A tyrosine on one of the target's helices offers a binder both a flat ring to lean on and a hydroxyl for hydrogen bonding. The target is a DNA-directed RNA polymerase sigma-70 factor from Bacillales, and the binder is a 64-residue minibinder. Every structure and every shift in binding described here is computed by a model, not measured.

Target: MVLKRKLVARAKKGNKQAFETLIHEEKEKLYKMSFIYMKNENDALEVFQETVLKAYTSMSLLKDDRYFSTWITRILINTALQMLKNKKNIVPIHQEMIEVDRQDGHVGVEVQIDLMQALEEMEEKYKTVLLLRYYDDFTVKQIAAFLECPEGTVKTNIRRGLEQLKSKLKGVYVDERQNFII

Starting binder: QSEKEIKEELIVFFFSKLAPSDMSPESRKEFDEMFAEVENNEDMTIEELIKAAIKMIEMAIDAQ

Predicted structure:
Amino acid sequence: MVLKRKLVARAKKGNKQAFETLIHEEKEKLYKMSFIYMKNENDALEVFQETVLKAYTSMSLLKDDRYFSTWITRILINTALQMLKNKKNIVPIHQEMIEVDRQDGHVGVEVQIDLMQALEEMEEKYKTVLLLRYYDDFTVKQIAAFLECPEGTVKTNIRRGLEQLKSKLKGVYVDERQNFII
Amino acid sequence: QSEKEIKEELIVFFFSKLAPSDMSPESRKEFDEMFAEVENNEDMTIEELIKAAIKMIEMAIDAQ
Repeated sequence: MVLKRKLVARAKKGNKQAFETLIHEEKEKLYKMSFIYMKNENDALEVFQETVLKAYTSMSLLKDDRYFSTWITRILINTALQMLKNKKNIVPIHQEMIEVDRQDGHVGVEVQIDLMQALEEMEEKYKTVLLLRYYDDFTVKQIAAFLECPEGTVKTNIRRGLEQLKSKLKGVYVDERQNFII
Repeated sequence: QSEKEIKEELIVFFFSKLAPSDMSPESRKEFDEMFAEVENNEDMTIEELIKAAIKMIEMAIDAQ
């Protein structure tokens, strides 16, 4: 089997098949991360596609072939954040909450939606550290280097993000009990 | 059936997301024991699974 570093080296030389193989191995993770940022399929697909395009055109900028996955993840996060910034500048900040696509009283659906929704609603700095830590398996030291901030800040932001997830799960549990009807 | 699918997705989410590869051996053993207890208990209710998920988050917080 061709080693991943060998595929990266070939992709850097312009080999399209090597690049497509690398993307195929990353695509499920990258798409899931895109959706967590963008909250809908169309924007998530756009972030994913733009990330792939940027990675393809920028392969020569990857200085250490060992870090392809980290490098493309950085492109994805920056792309998602830029798209969110552009949408805030164009779309009104107020969004009506009259649509009820969350079914009240459905425990499992609410649990799944609540976890994804909690991640999607989370302040970007907490969301980013949780995604890097748990979706991309970064160490705290690697996150700190990636974000150019102290490790203590990373640990605090992970804790705060995890506390928000815990609070959301506790809220779902209370809501299940409150949906009890006479 | 729908309840079983929800249980499986919740288990996969927490086991695969809260157990990074650089965990200490002690923390990893603790997560593995919790996951095995959840996975082996086919009678676990959604409420019990939520409580287990909360405890796994607390272990992740403590491991920081």

That tyrosine is Y134. The binder meets it and its surroundings with helix 1, the following loop, helix 3 and the end of the chain. Each mutant is compared with the template, meaning the best design so far.

Binding-wise, the P20G mutant is predicted to be impaired. The binder's loop proline rests against target R133 and Y134, and with glycine the model finds no reliable placement for the binder. Proline restrains a backbone while glycine frees it, so the loop may lose a useful shape. The template keeps P20.

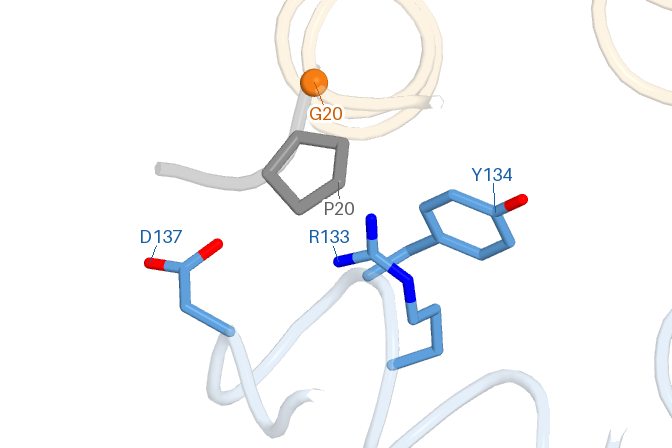
P20G beside target R133, Y134 and D137, with the old side chain in gray, the new in orange and target residues in blue. Throughout, dashed lines are the polar contacts of just the one model drawn; the text follows the consensus of the predictions, so the two can differ.

Given L18R, the model expects diminished binding. Leucine at the end of helix 1 lies against target Y134, whereas the arginine mutant has no dependable pose. A long, charged side chain is probably a poor substitute in this nonpolar contact, and the change is dropped.

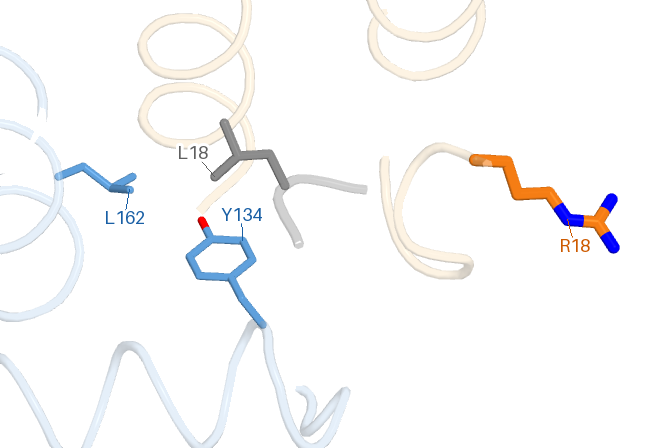
L18R laid onto the earlier design's pose, near target Y134 and L162.

With F15L, the binder is expected to bind more tightly. The helix 1 phenylalanine has no lasting contact, but leucine reaches target L115 as the binder shifts. Binder I11, F14 and I50 gain contacts with target L115, L165 and Y173, respectively, while F13 leaves L115 and F14 leaves L169. The smaller side chain may let the helices settle more snugly. This mutant becomes the template.

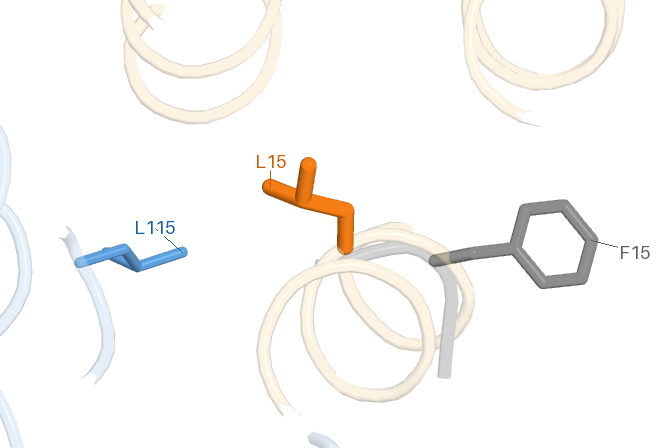
F15L beside target L115, with the old binder laid onto the new pose.

Predicted binding for the L18V mutant is severely impaired. Where leucine touches target Y134, valine leaves the binder without a convincing placement. Valine is nonpolar but shorter and less suited to helices, so together with arginine it suggests that shape matters here as well as greasiness. L18 stays.

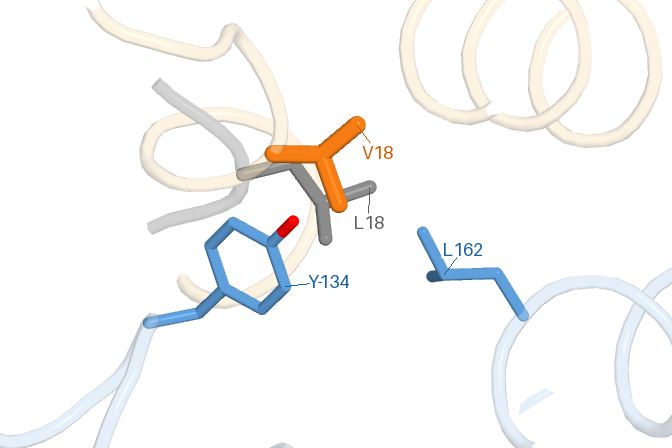
L18V with target Y134 and L162.

Given P20I, the model expects greatly diminished binding. Isoleucine could in principle replace proline's nonpolar contact with target R133 and Y134, yet no trustworthy pose emerges. This again points to proline's backbone geometry, and the template is kept.

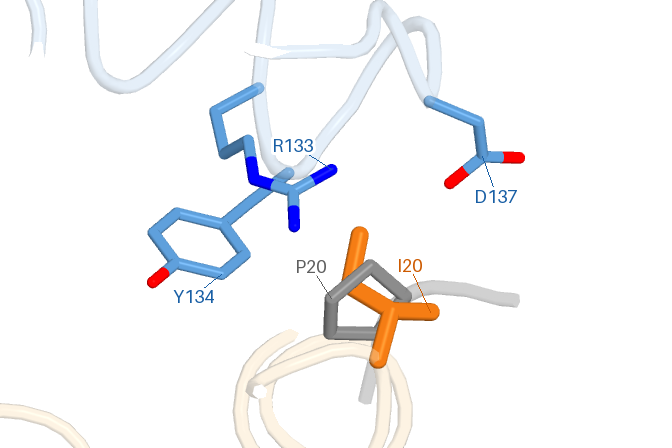
P20I with target R133, Y134 and D137.

With P20Y, the binder is expected to bind less tightly. Tyrosine finds no steady partner in place of target R133 and Y134, and the binder moves. Despite some new contacts, binder S21 loses its backbone hydrogen bond to target D137, I11 and F14 lose their recently gained packing, and binder E9 nears the like charge of target D114. Small, branched and aromatic replacements all seem to disturb this loop, so proline remains.

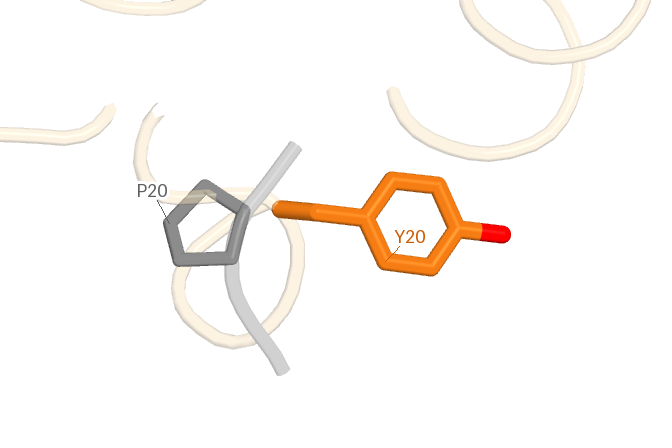
P20Y with the old binder laid onto the new pose and no target residue close enough to draw.

Binding-wise, the mutant pairing L10F with I11A is predicted to be improved. In helix 1, position 10 trades target K32 and F35 for I36 and L119 while keeping M116. Position 11 keeps target L115 and trades M116 for I113. The pose shifts, adding a salt bridge from binder K4 to target E110 and contact between binder L49 and target I113. A large ring beside a small neighbor may fit this nonpolar patch better, though neither change is tested alone. Both enter the template.

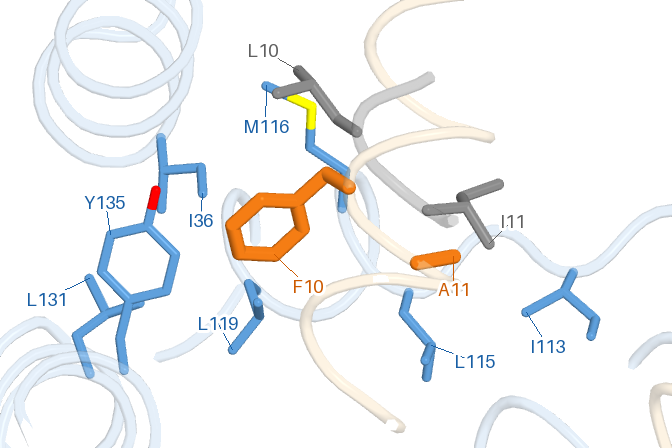
L10F and I11A among target I36, I113, L115, M116 and L119.

Given S21E, the model expects improved binding. The loop serine hydrogen-bonds to target D137, while glutamate holds on to nothing. Binder P20 also lets go of target R133 and Y134, and D22 loses its salt bridge to R133. In exchange, binder K17 pairs with target D137, K4 touches Q112, and I61 makes a backbone hydrogen bond to R159. The benefit therefore appears indirect, and E21 is carried forward.

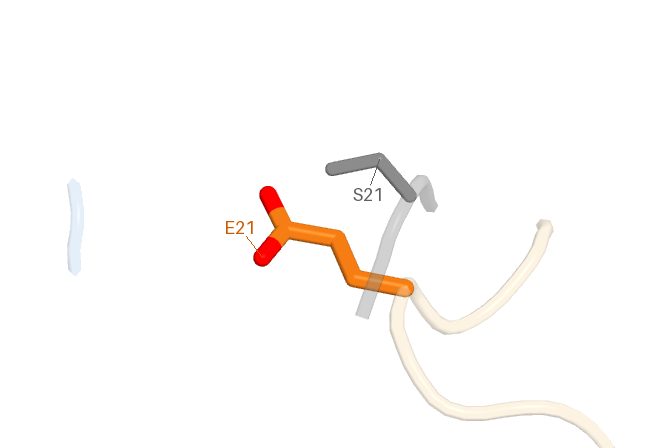
S21E with the old binder laid onto the new pose and no target residue near enough to show.

With K4H, E8G, F13M and Q64E, the binder is expected to bind less tightly. In helix 1, H4 gives up the salt bridge to target E110, G8 loses a glancing contact with Q112, and M13 still meets Y135. The terminal E64 gains a salt bridge to target R133. The lost charge pair or a helix loosened by glycine could outweigh that gain, but the effects cannot be separated. None is kept.

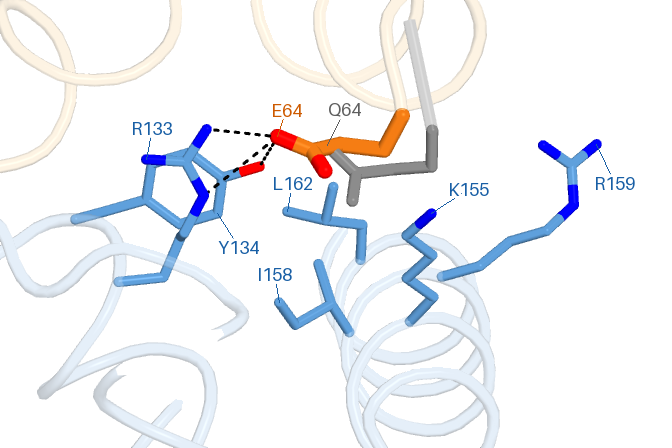
Q64E near target R133, Y134, I158 and R159.

In modelled binding, the I6K mutant is essentially unchanged. This helix 1 isoleucine only grazes target K32 and M116, and lysine makes no lasting contact, so little seems to be lost or gained. The template retains I6.

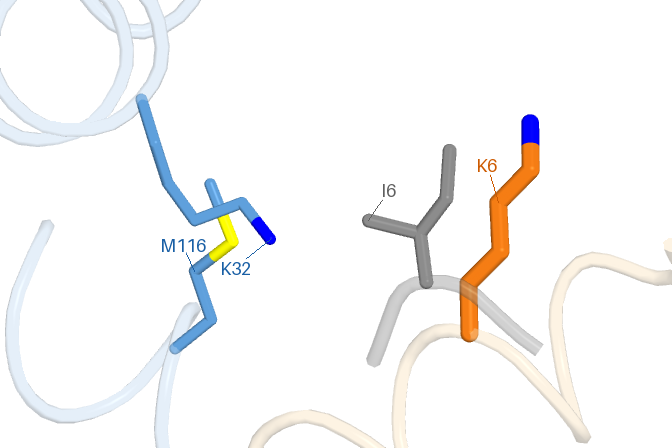
I6K with target K32 and M116.

Given K7E and I61M, the model expects sharply diminished binding. Binder K7 in helix 1 forms a salt bridge with target D114, whereas glutamate puts a negative charge near both D114 and E120. In helix 3, M61 preserves most of isoleucine's contacts around target R159, L162 and E163. Charge repulsion is the likelier cause, though it is not isolated, and both changes are discarded.

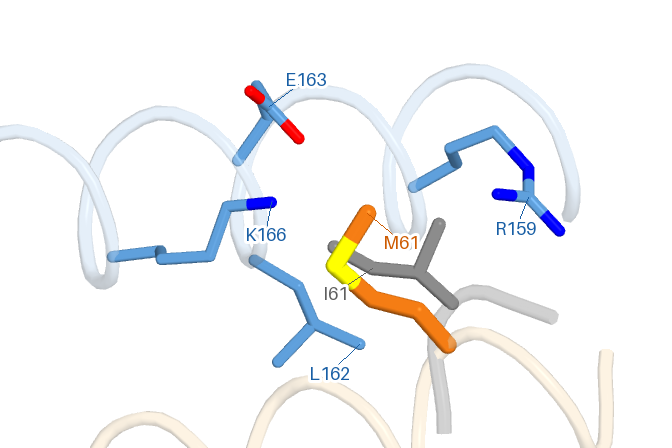
I61M with target R159, L162, E163 and K166.

With E47W, the binder is expected to bind far less tightly. The helix 3 glutamate lies against target Y173, and with tryptophan the model cannot place the binder with confidence. The ring may be too bulky, but there are no new contacts to confirm this. E47 stays.

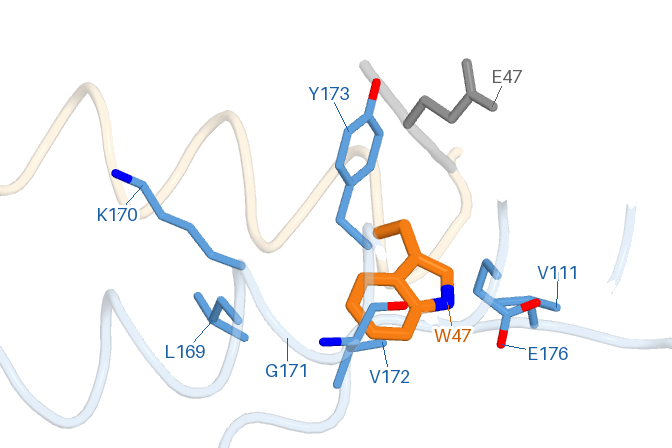
E47W laid onto the earlier design's pose, near target V111, V172, Y173 and E176.

Binding-wise, the I50N mutant is predicted to be improved. Isoleucine in helix 3 touches target L169, V172 and Y173. Asparagine keeps L169 and adds hydrogen bonds to target Q112 and the backbone of I113. Nearby, binder I46 moves from target V111 to D114, and binder E47 leaves Y173. A small amide seems to suit the polar groups of this target loop, and N50 joins the template.

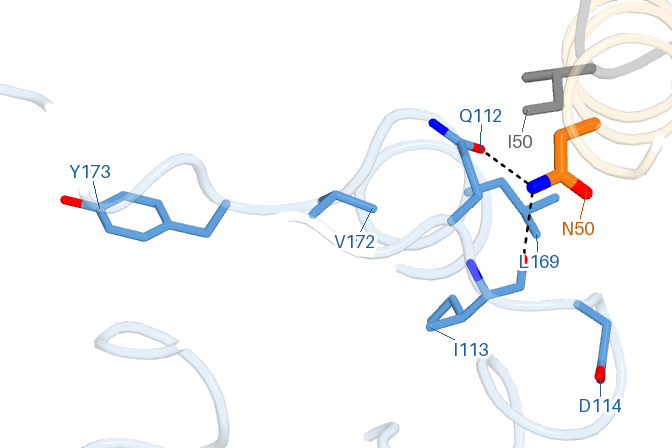
I50N among target Q112, I113, L169, V172 and Y173.

Given A11I, F14W, I61D and Q64F, the model expects diminished binding. In helix 1, I11 adds contact with target D114, and W14 keeps most of phenylalanine's packing while hydrogen-bonding to the backbone of target L130. The terminal F64 rests on target I158. D61, however, gives up packing against target L162 and E163 and sets its charge beside that glutamate. This is a plausible cost, as is crowding in helix 1, and the template stands.

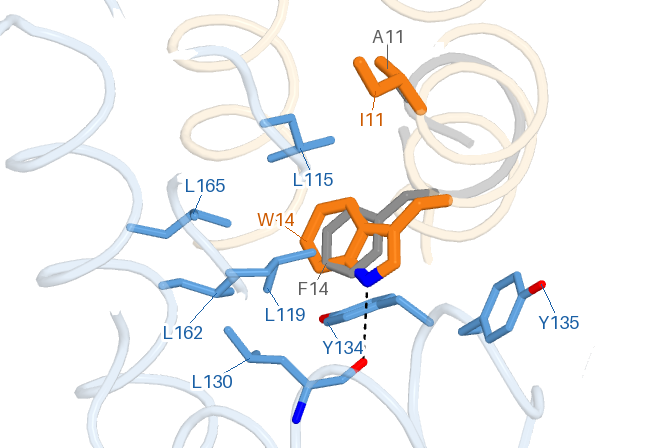
F14W and A11I among target L115, L119, L130, Y134 and Y135.

With I46Q, the binder is expected to bind about as tightly. Both side chains at this helix 3 position lie along target Q112, I113 and D114, which suggests that the contact tolerates either polarity. The template keeps isoleucine.

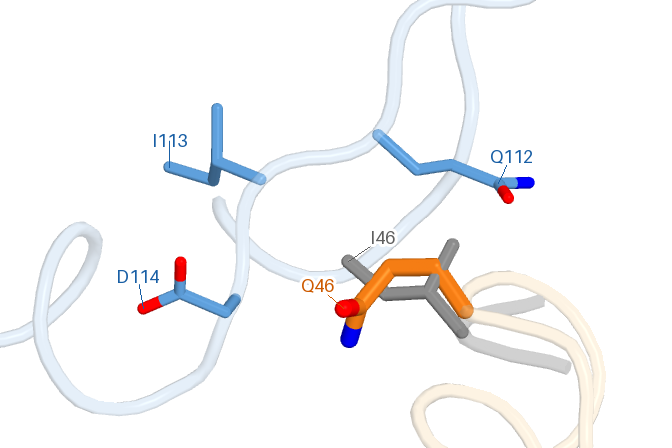
I46Q with target Q112, I113 and D114.

For the mutant combining I6S, K7R, K17R and I54A, predicted binding is improved. In helix 1, S6 turns a faint contact with target K32 into hydrogen bonds, and R7 bridges to target E120 as well as D114. R17 keeps lysine's contacts with target Y134 and D137 and now also lies against the aspartate. In helix 3, A54 retains target K170 but loses K166 and L169, and binder E58 loses its salt bridge to K166. The polar gains may outweigh these losses, but credit belongs to the group, and all four changes are kept.

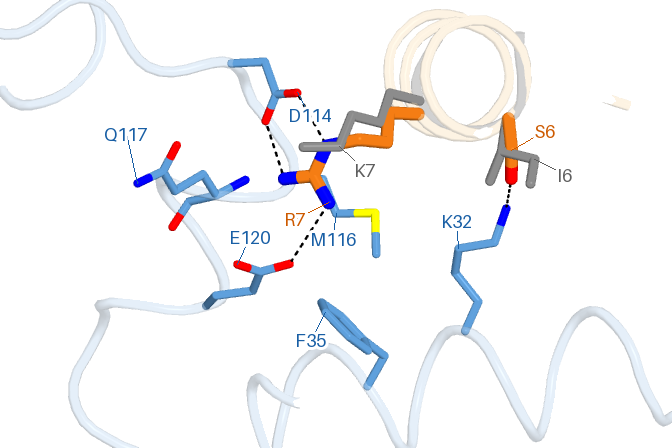
K7R and I6S near target K32, D114, M116 and E120.

This mutant is the best design overall, with a confidently modelled interface and predicted binding far better than that of the starting binder. It carries I6S, K7R, L10F, I11A, F15L, K17R, S21E, I50N and I54A.

Final binder: QSEKESREEFAVFFLSRLAPEDMSPESRKEFDEMFAEVENNEDMTIEELNKAAAKMIEMAIDAQ

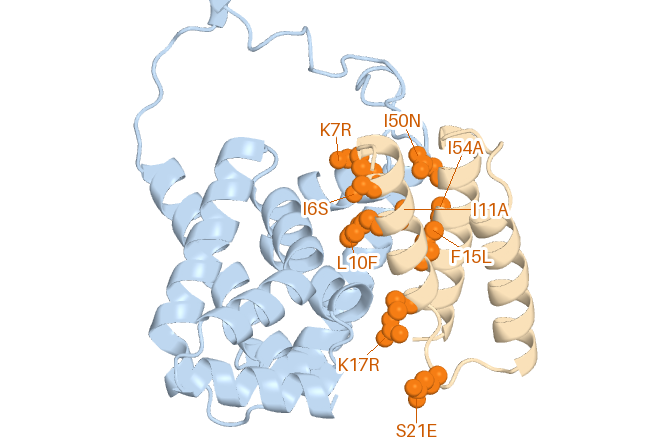
The whole final complex, with the target in pale blue, the binder in pale orange and side chains that differ from the start as orange spheres.

Against this target, the predictions favor a nonpolar center with well-matched polar edges. Binder F10, F13, F14, L15 and L18 supply rings and leucines to the surface formed by target I36, L115, M116, L119, Y134 and Y135, while binder I57 and I61 cover the region around target L162. At the edges, the model favors positive side chains at binder position 7, facing target D114 and E120, and at 17, facing D137. Small hydrogen-bonding side chains fit at 50, beside the backbone of target I113, and possibly at 6, beside K32.

The predictions argue against replacing binder P20, swapping L18 for a shorter or charged residue, or putting tryptophan at 47. Acidic side chains at binder positions 7 and 61 also look unfavorable, since both face target acids, although that evidence comes only from combined changes.